Client: The target is SD-repeat containing protein B domain-containing protein, from unclassified Gemmatimonadota.

Target sequence: MWGRLPLPTHWEVALSVLDPVTAAYTDLATTMTDDLGNYTFTGLSEGSFKVCEVVQPGWHQTYGPACYTFPLFAGQTAGGLKFRNALN

Starting nanobody, numbered sequentially: QVQLVESGGGLVQVGGSLRLSCVVSGSIFGGPLTGWYRQAPGKRREMVADINSLGSINYAGSVKGRFTISRDNAKKTSYLQMNNVKPEDTGVYYCRLLRGKQYWGQGTQVTVSS

Modelled complex:
């Protein structure tokens, strides 16, 4: 799974997974965007996921939903999940 | 193919200690949510402890201060240290791995006797 936040760089992105025991999304991992604004989560199996940016203080989101929800099927990769932000 | 194998269960006296291990085989380990659940006869399987890829840990209230979850990524192993055990801790203990699909072990029996 991969995506992009072009600016600013080193932005936190949080991944949640649908937990079949609770029937709710639960926190799985976080990562930071790199110097090019790219982010990646690896080591995932098939399931239902949610990815959200962590909007920094003094900023607001200008592109994309608050969170993307998406399925991942066996042998599949998911990508192109983008967020954009601007200073308040 | 991912397989989880629990070990370390057995008979333990009230107030005693036991350490459970869960070895993950296959190509997938690390970074996911790893947890321990238990099921007593006639009851639902319940969460005991879990630890995510960031090291964030949650415990069931009934075990806080007595049980400790940990992991060793090099050995592909999760541990549940059970201290000061009580009769209500009796049950089958299962390890779980959640990366999208959930994976369960076959369970290890823990029996607490007076």
């Amino acid at each position: 799974m991969w995506g992009r936040l072009p600016l600013p760089t080193h932005w936190e992105v949080a991944l949640s997974v649908l937990d079949p025991v609770t029937a709710a999304y639960t926190d799985l991992a976080t990562t930071m965007t790199d110097d090019l604004g790219n982010y990646t989560f690896t080591g995932l199996s098939e399931g239902s996921f949610k990815v959200c940016e962590v909007v920094q203080p003094g900023w607001h989101q200008t592109y994309g939903p608050a969170c993307y929800t998406f399925p991942l099927f066996a042998g599949q990769t998911a990508g192109g999940l983008k967020f954009r932000n601007a200073l308040n | 193919q991912v397989q989880l194998v629990e070990s370390g269960g057995g008979l333990v006296q009230v107030g005693g200690s036991l350490r459970l291990s869960c070895v993950v085989s296959g190509s997938i380990f690390g970074g996911p949510l790893t947890g321990w659940y238990r099921q007593a006869p006639g009851k639902r399987r319940e969460m005991v402890a879990d630890i995510n890829s960031l090291g964030s840990i949650n415990y069931a209230g009934s075990v806080k201060g007595r049980f400790t979850i940990s992991r060793d990524n090099a050995k592909k192993t999760s541990y549940l240290q059970m201290n000061n055990v009580k009769p209500e801790d009796t049950g089958v203990y299962y390890c779980r791995l959640l990366r999208g699909k959930q994976y369960w072990g076959q369970g290890t029996q823990v029996t607490v006797s007076s």

Consultant: Every structure and binding outcome here is a prediction from a modelled interface, not a measurement.

Client: What's the binding outcome of L54M+L98F in the nanobody?

Consultant: A predicted reduction. Originally, L54 in CDR2 rests against target T30, and L98 in CDR3 against target V17 and D19. The candidate has no reliable pose, so its contacts are unknown. Either replacement may fit less well than leucine.

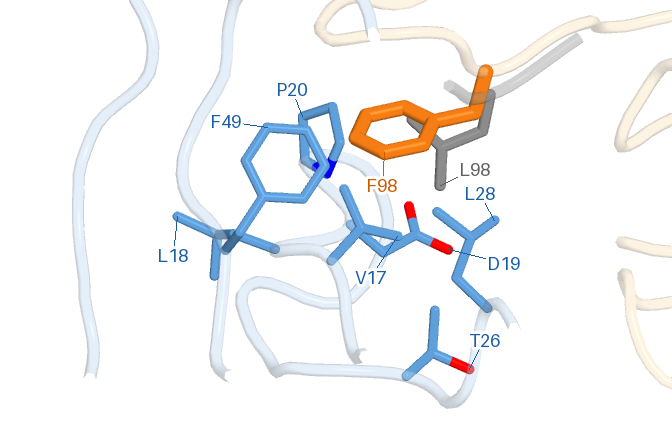
L98F is overlaid on the earlier pose near target V17 and D19, with the old side chain gray, the new one orange and target residues blue. Only one of the repeated predictions is pictured each time, with dashes for its possible hydrogen bonds; the discussion ignores those that don't recur across predictions.

Client: Is the G100Y+Q102I version a better binder than the incumbent, our starting design?

Consultant: No, it's predicted to be poorer. In CDR3, G100 grazes target V17, S45, E46, G47 and F49, while Q102 lies against target P20. The candidate cannot be placed confidently. Tyrosine may crowd the space around glycine, though isoleucine could also be responsible.

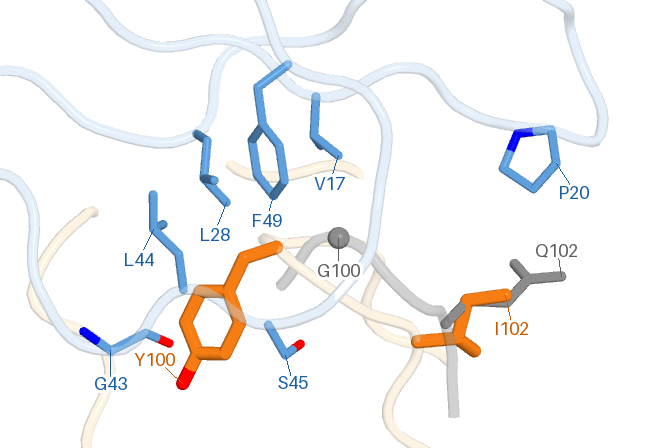
G100Y+Q102I is shown with target V17, P20, S45 and F49.

Client: Tell me whether L98I gains or loses affinity.

Consultant: It loses predicted affinity. No dependable pose shows what becomes of leucine's packing against target V17 and D19. Isoleucine is the same size but branches closer to the backbone, which suggests that shape matters here as well as hydrophobicity.

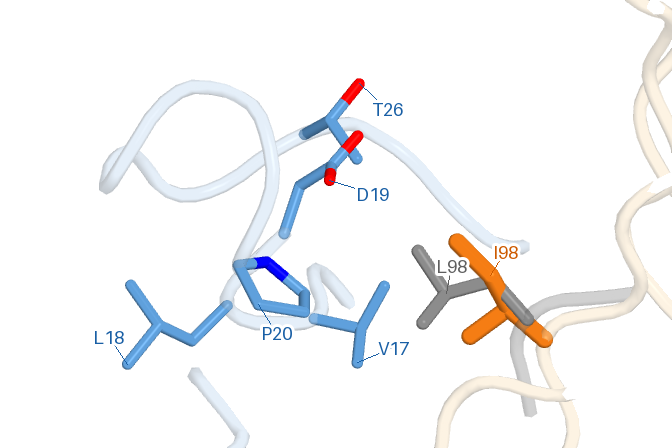
L98I is overlaid on the earlier pose beside target V17 and D19.

Client: What does S56R+R99N do to binding?

Consultant: It brings a large predicted improvement and becomes the incumbent. In CDR2, S56 has no consistent partner, whereas the longer, positive R56 hydrogen-bonds to target T26 and forms a salt bridge with target D27. In CDR3, N99 keeps arginine's bonds to the target backbone at G43 and S45 and adds hydrogen bonding with S45. Either substitution could account for the gain.

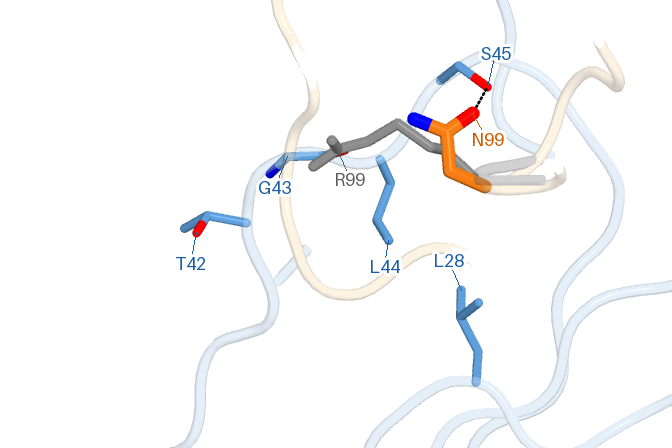
R99N is shown with target G43, L44 and S45.

Client: Does the reversion N99R make a better binder than the incumbent?

Consultant: No, the prediction is poorer. The added bonds to target S45 disappear, and binder R96 loses its packing against target V21. Since R56 stays, this isolates a benefit from asparagine, whose short amide probably suits the polar groups of this target loop.

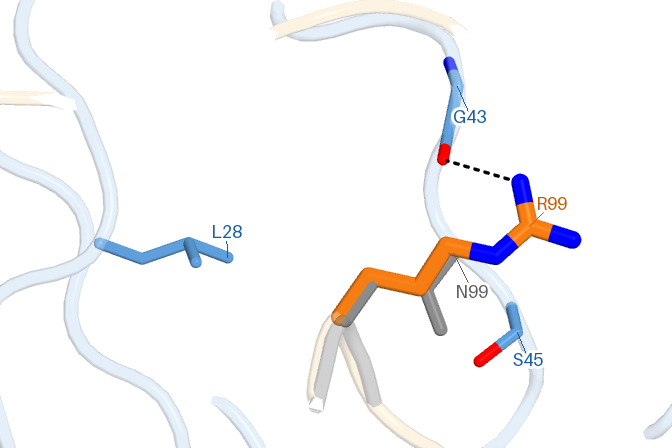
N99R appears beside target G43 and S45.

Client: Does F29M+Q102R gain or lose affinity?

Consultant: It loses a great deal of predicted affinity. In the incumbent, F29 in CDR1 lies against target G43, and Q102 against target P20. The candidate has no trustworthy pose, so the cost of removing the aromatic ring cannot be separated from that of adding a long, charged side chain.

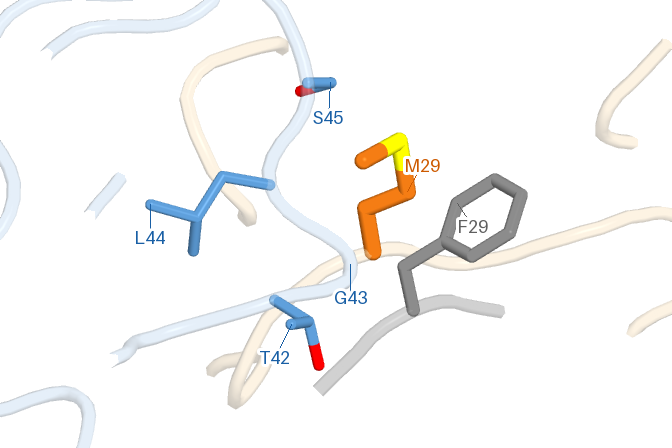
F29M is overlaid on the earlier pose near target T42 and G43.

Client: What's the binding outcome of G100H?

Consultant: A large predicted reduction, with no convincing pose. Binder G100 sits close to target V17, L18, F49 and the S45 to G47 stretch. A ring may not fit there, or the binder loop may need glycine's backbone flexibility. Light contact need not mean spare room.

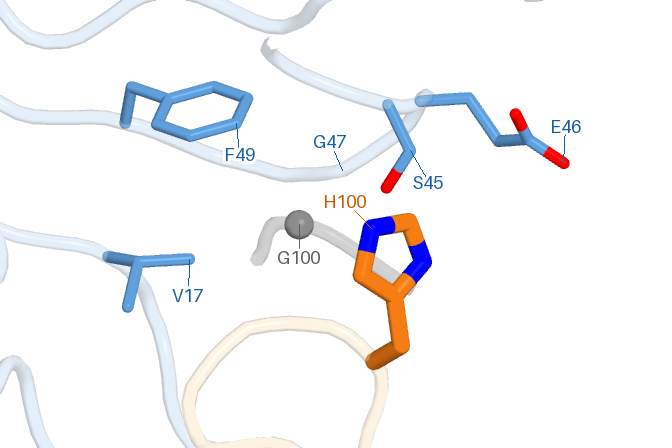
G100H is overlaid on the earlier pose near target V17, S45 and F49.

Client: Is the I28V+G31I version a better binder than the incumbent?

Consultant: Yes, it's predicted to be better, and both CDR1 substitutions carry forward. Binder position 28 has no stable target contact before or after, and position 31 only brushes target L28 either way. The contacts don't explain this gain.

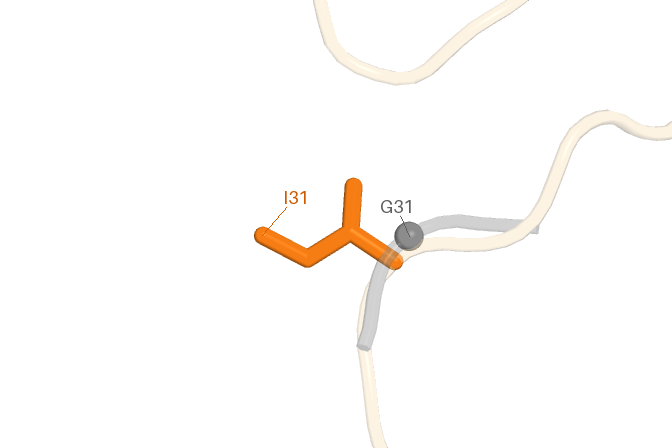
G31I is shown with no target residue close enough to draw.

Client: Tell me whether R56D gains or loses affinity.

Consultant: Predicted affinity falls sharply. Arginine's hydrogen bond to target T26 and salt bridge with target D27 give way to a negative charge beside D27, making repulsion a likely cause. Nearby contacts shift too: binder S53 gains some, N52 loses its bond to the target D27 backbone, and L54 moves from target A29 and T30 to D27.

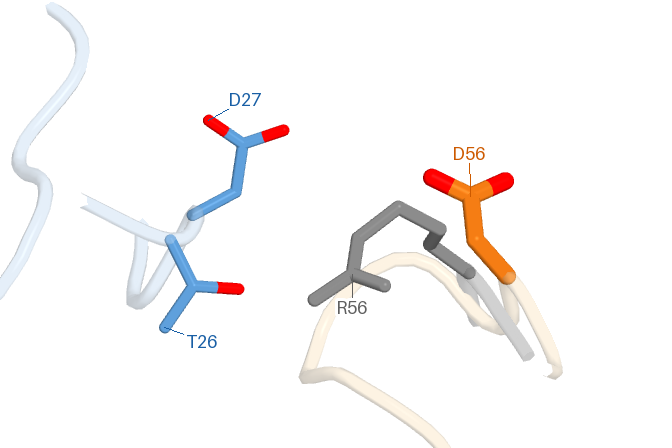
R56D is shown with target T26 and D27.

Client: What happens to binding with K101Y+Q102N?

Consultant: A large predicted reduction. In CDR3, Y101 keeps lysine's backbone hydrogen bonds with target S45 and E46 but loses the E46 salt bridge and the packing on S45. N102 still meets target P20, and binder F29 gains contact with target G43. The lost charge pair is a plausible cause, although neither substitution is isolated.

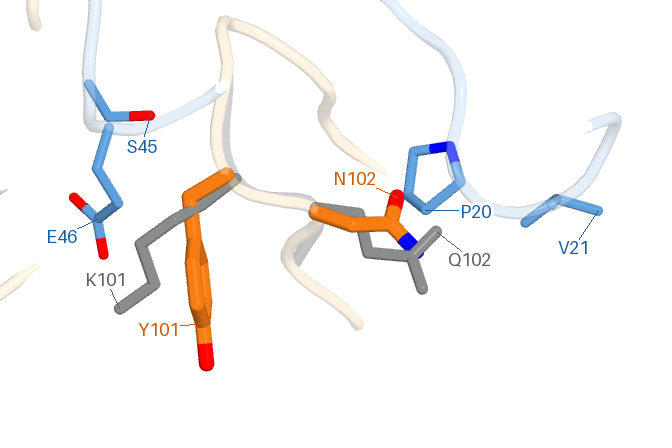
K101Y+Q102N appears with target P20, S45 and E46.

Client: Is the L33R version a better binder than the incumbent?

Consultant: No, it's predicted to be far poorer. L33 in CDR1 only skims target D19, T26 and L28. Arginine packs against T26 and hydrogen-bonds to it, and binder F29 gains contact with target G43. However, binder N52 loses its bond to the target D27 backbone, and N99 loses one to target S45. Accommodating arginine may disturb more valuable interactions than it adds.

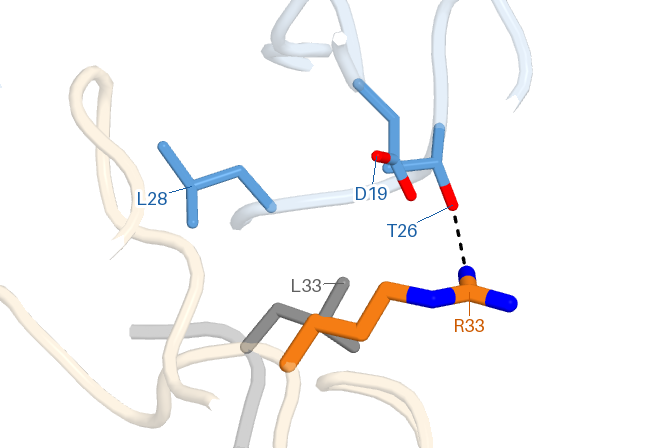
L33R is shown with target D19, T26 and L28.

Client: Does G100R gain or lose affinity?

Consultant: It's predicted to lose heavily. Glycine's close approach to target V17, F49 and S45 to G47 gives way to an uncertain pose. A flexible side chain fares poorly here just as a ring does, strengthening the inference that this position needs glycine.

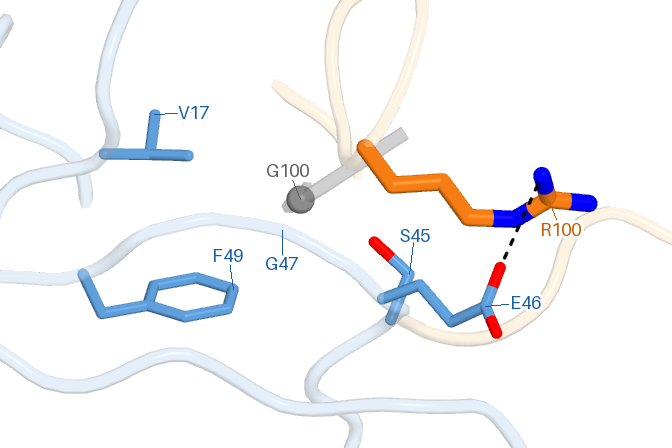
G100R appears among target V17, S45, E46, G47 and F49.

Client: What's the binding outcome of G100H+K101D?

Consultant: A large predicted reduction, without a reliable pose. Aspartate replaces the lysine that pairs with target E46 and might repel that residue. But G100H alone already does badly, so this candidate says little about K101D itself.

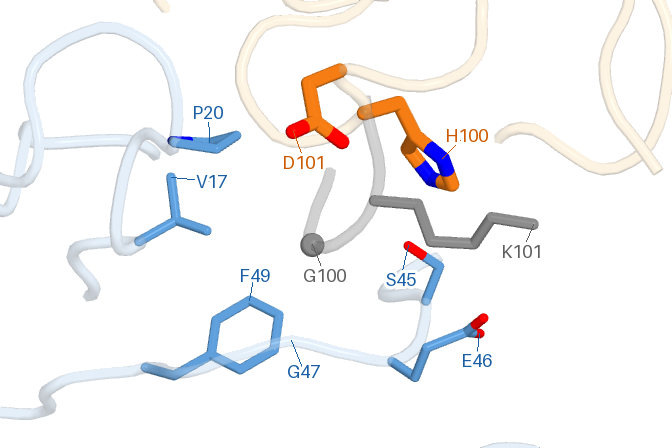
G100H+K101D is overlaid on the earlier pose near target S45, E46 and F49.

Client: Does K101R make a better binder than the incumbent?

Consultant: No, they're predicted to be on par, so lysine stays. Arginine preserves the backbone bonds and packing with target S45 and E46, plus the E46 salt bridge, suggesting that either positive residue serves. Binder I31 also gains packing on target A29 and F41, with no net benefit.

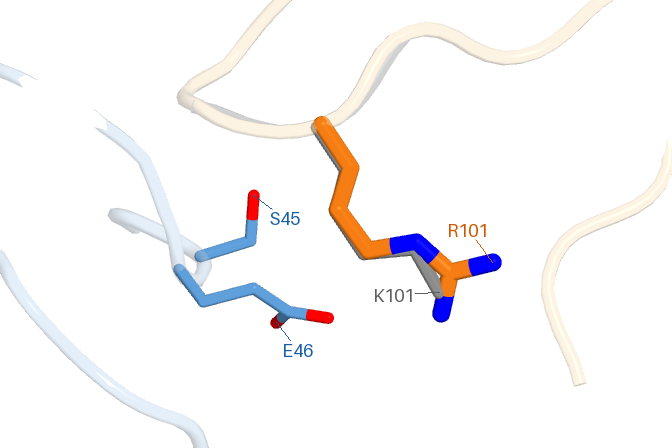
K101R is shown with target S45 and E46.

Client: Tell me whether L33V+R56K gains or loses affinity.

Consultant: It loses predicted affinity. V33 packs against target T26, but K56 holds none of arginine's contacts with target T26 and D27. Despite some new packing elsewhere, binder N52 and N99 lose bonds to the target backbone. Charge alone may be insufficient at position 56, though valine could share the blame.

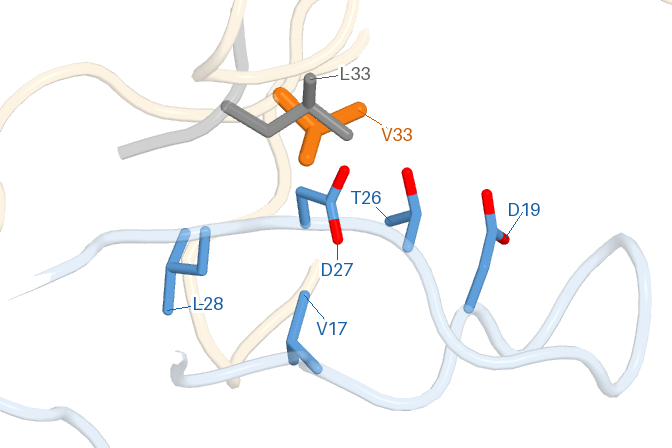
L33V appears beside target T26, D27 and L28.

Client: What does P32S do to binding?

Consultant: It gives a predicted improvement and is kept. Proline and serine at this CDR1 position both merely graze target L28, but neighbouring binder I31 now packs against target A29, F41 and L44. Meanwhile, N99's backbone loses its bonds to target S45. Removing proline's constraint may let CDR1 settle more snugly.

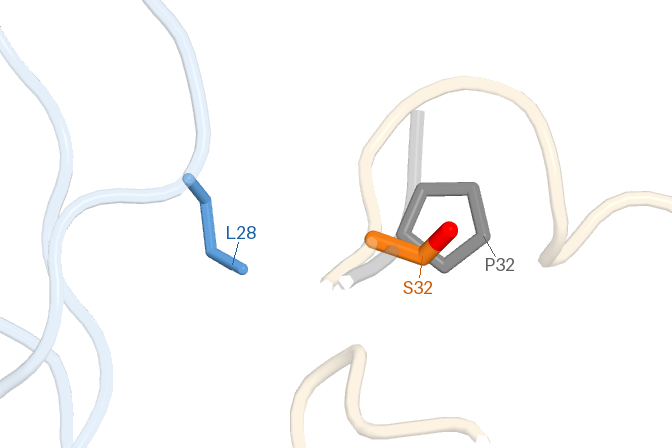
P32S is shown with target L28.

Client: Which design is best overall?

Consultant: The one carrying I28V+G31I+P32S+S56R+R99N. It's predicted to bind far better than the start, with moderate confidence in its modelled interface.

Final sequence: QVQLVESGGGLVQVGGSLRLSCVVSGSVFGISLTGWYRQAPGKRREMVADINSLGRINYAGSVKGRFTISRDNAKKTSYLQMNNVKPEDTGVYYCRLLNGKQYWGQGTQVTVSS

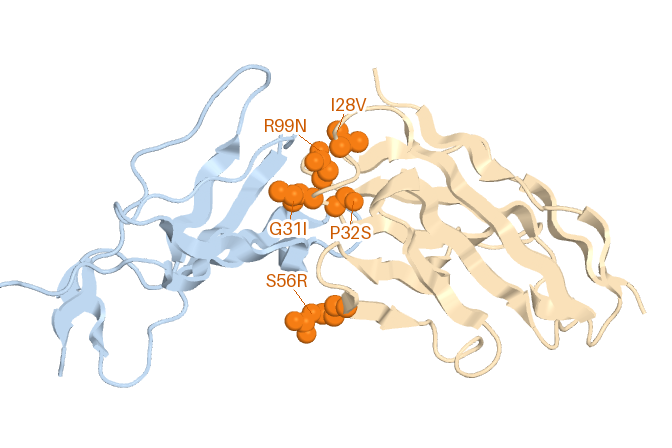
The final complex shows the target in pale blue and the binder in pale orange, with side chains that differ from the start as orange spheres.

Client: What does this target want from a binder?

Consultant: The predictions favor positive side chains facing its acidic residues: binder R56 at target D27, and lysine or arginine at 101 beside target E46. Binder R96 likewise pairs with target D19, though it is never varied. They also favor a short amide, N99, against the target's G43 to S45 loop, with glycine at 100.

For packing, they favor binder L98 on target V17 and D19, L54 along target L28 to T30, and I31 on target L28, A29, F41 and L44, helped by serine at 32. Binder Y37 and Q102 cover target V21 and P20, while N52 and S53 hydrogen-bond to the target backbone at D27 and L28.

They argue against bulk at binder position 100, isoleucine at 98, a negative charge at 56, arginine at 33 and, less certainly, losing the positive charge at 101.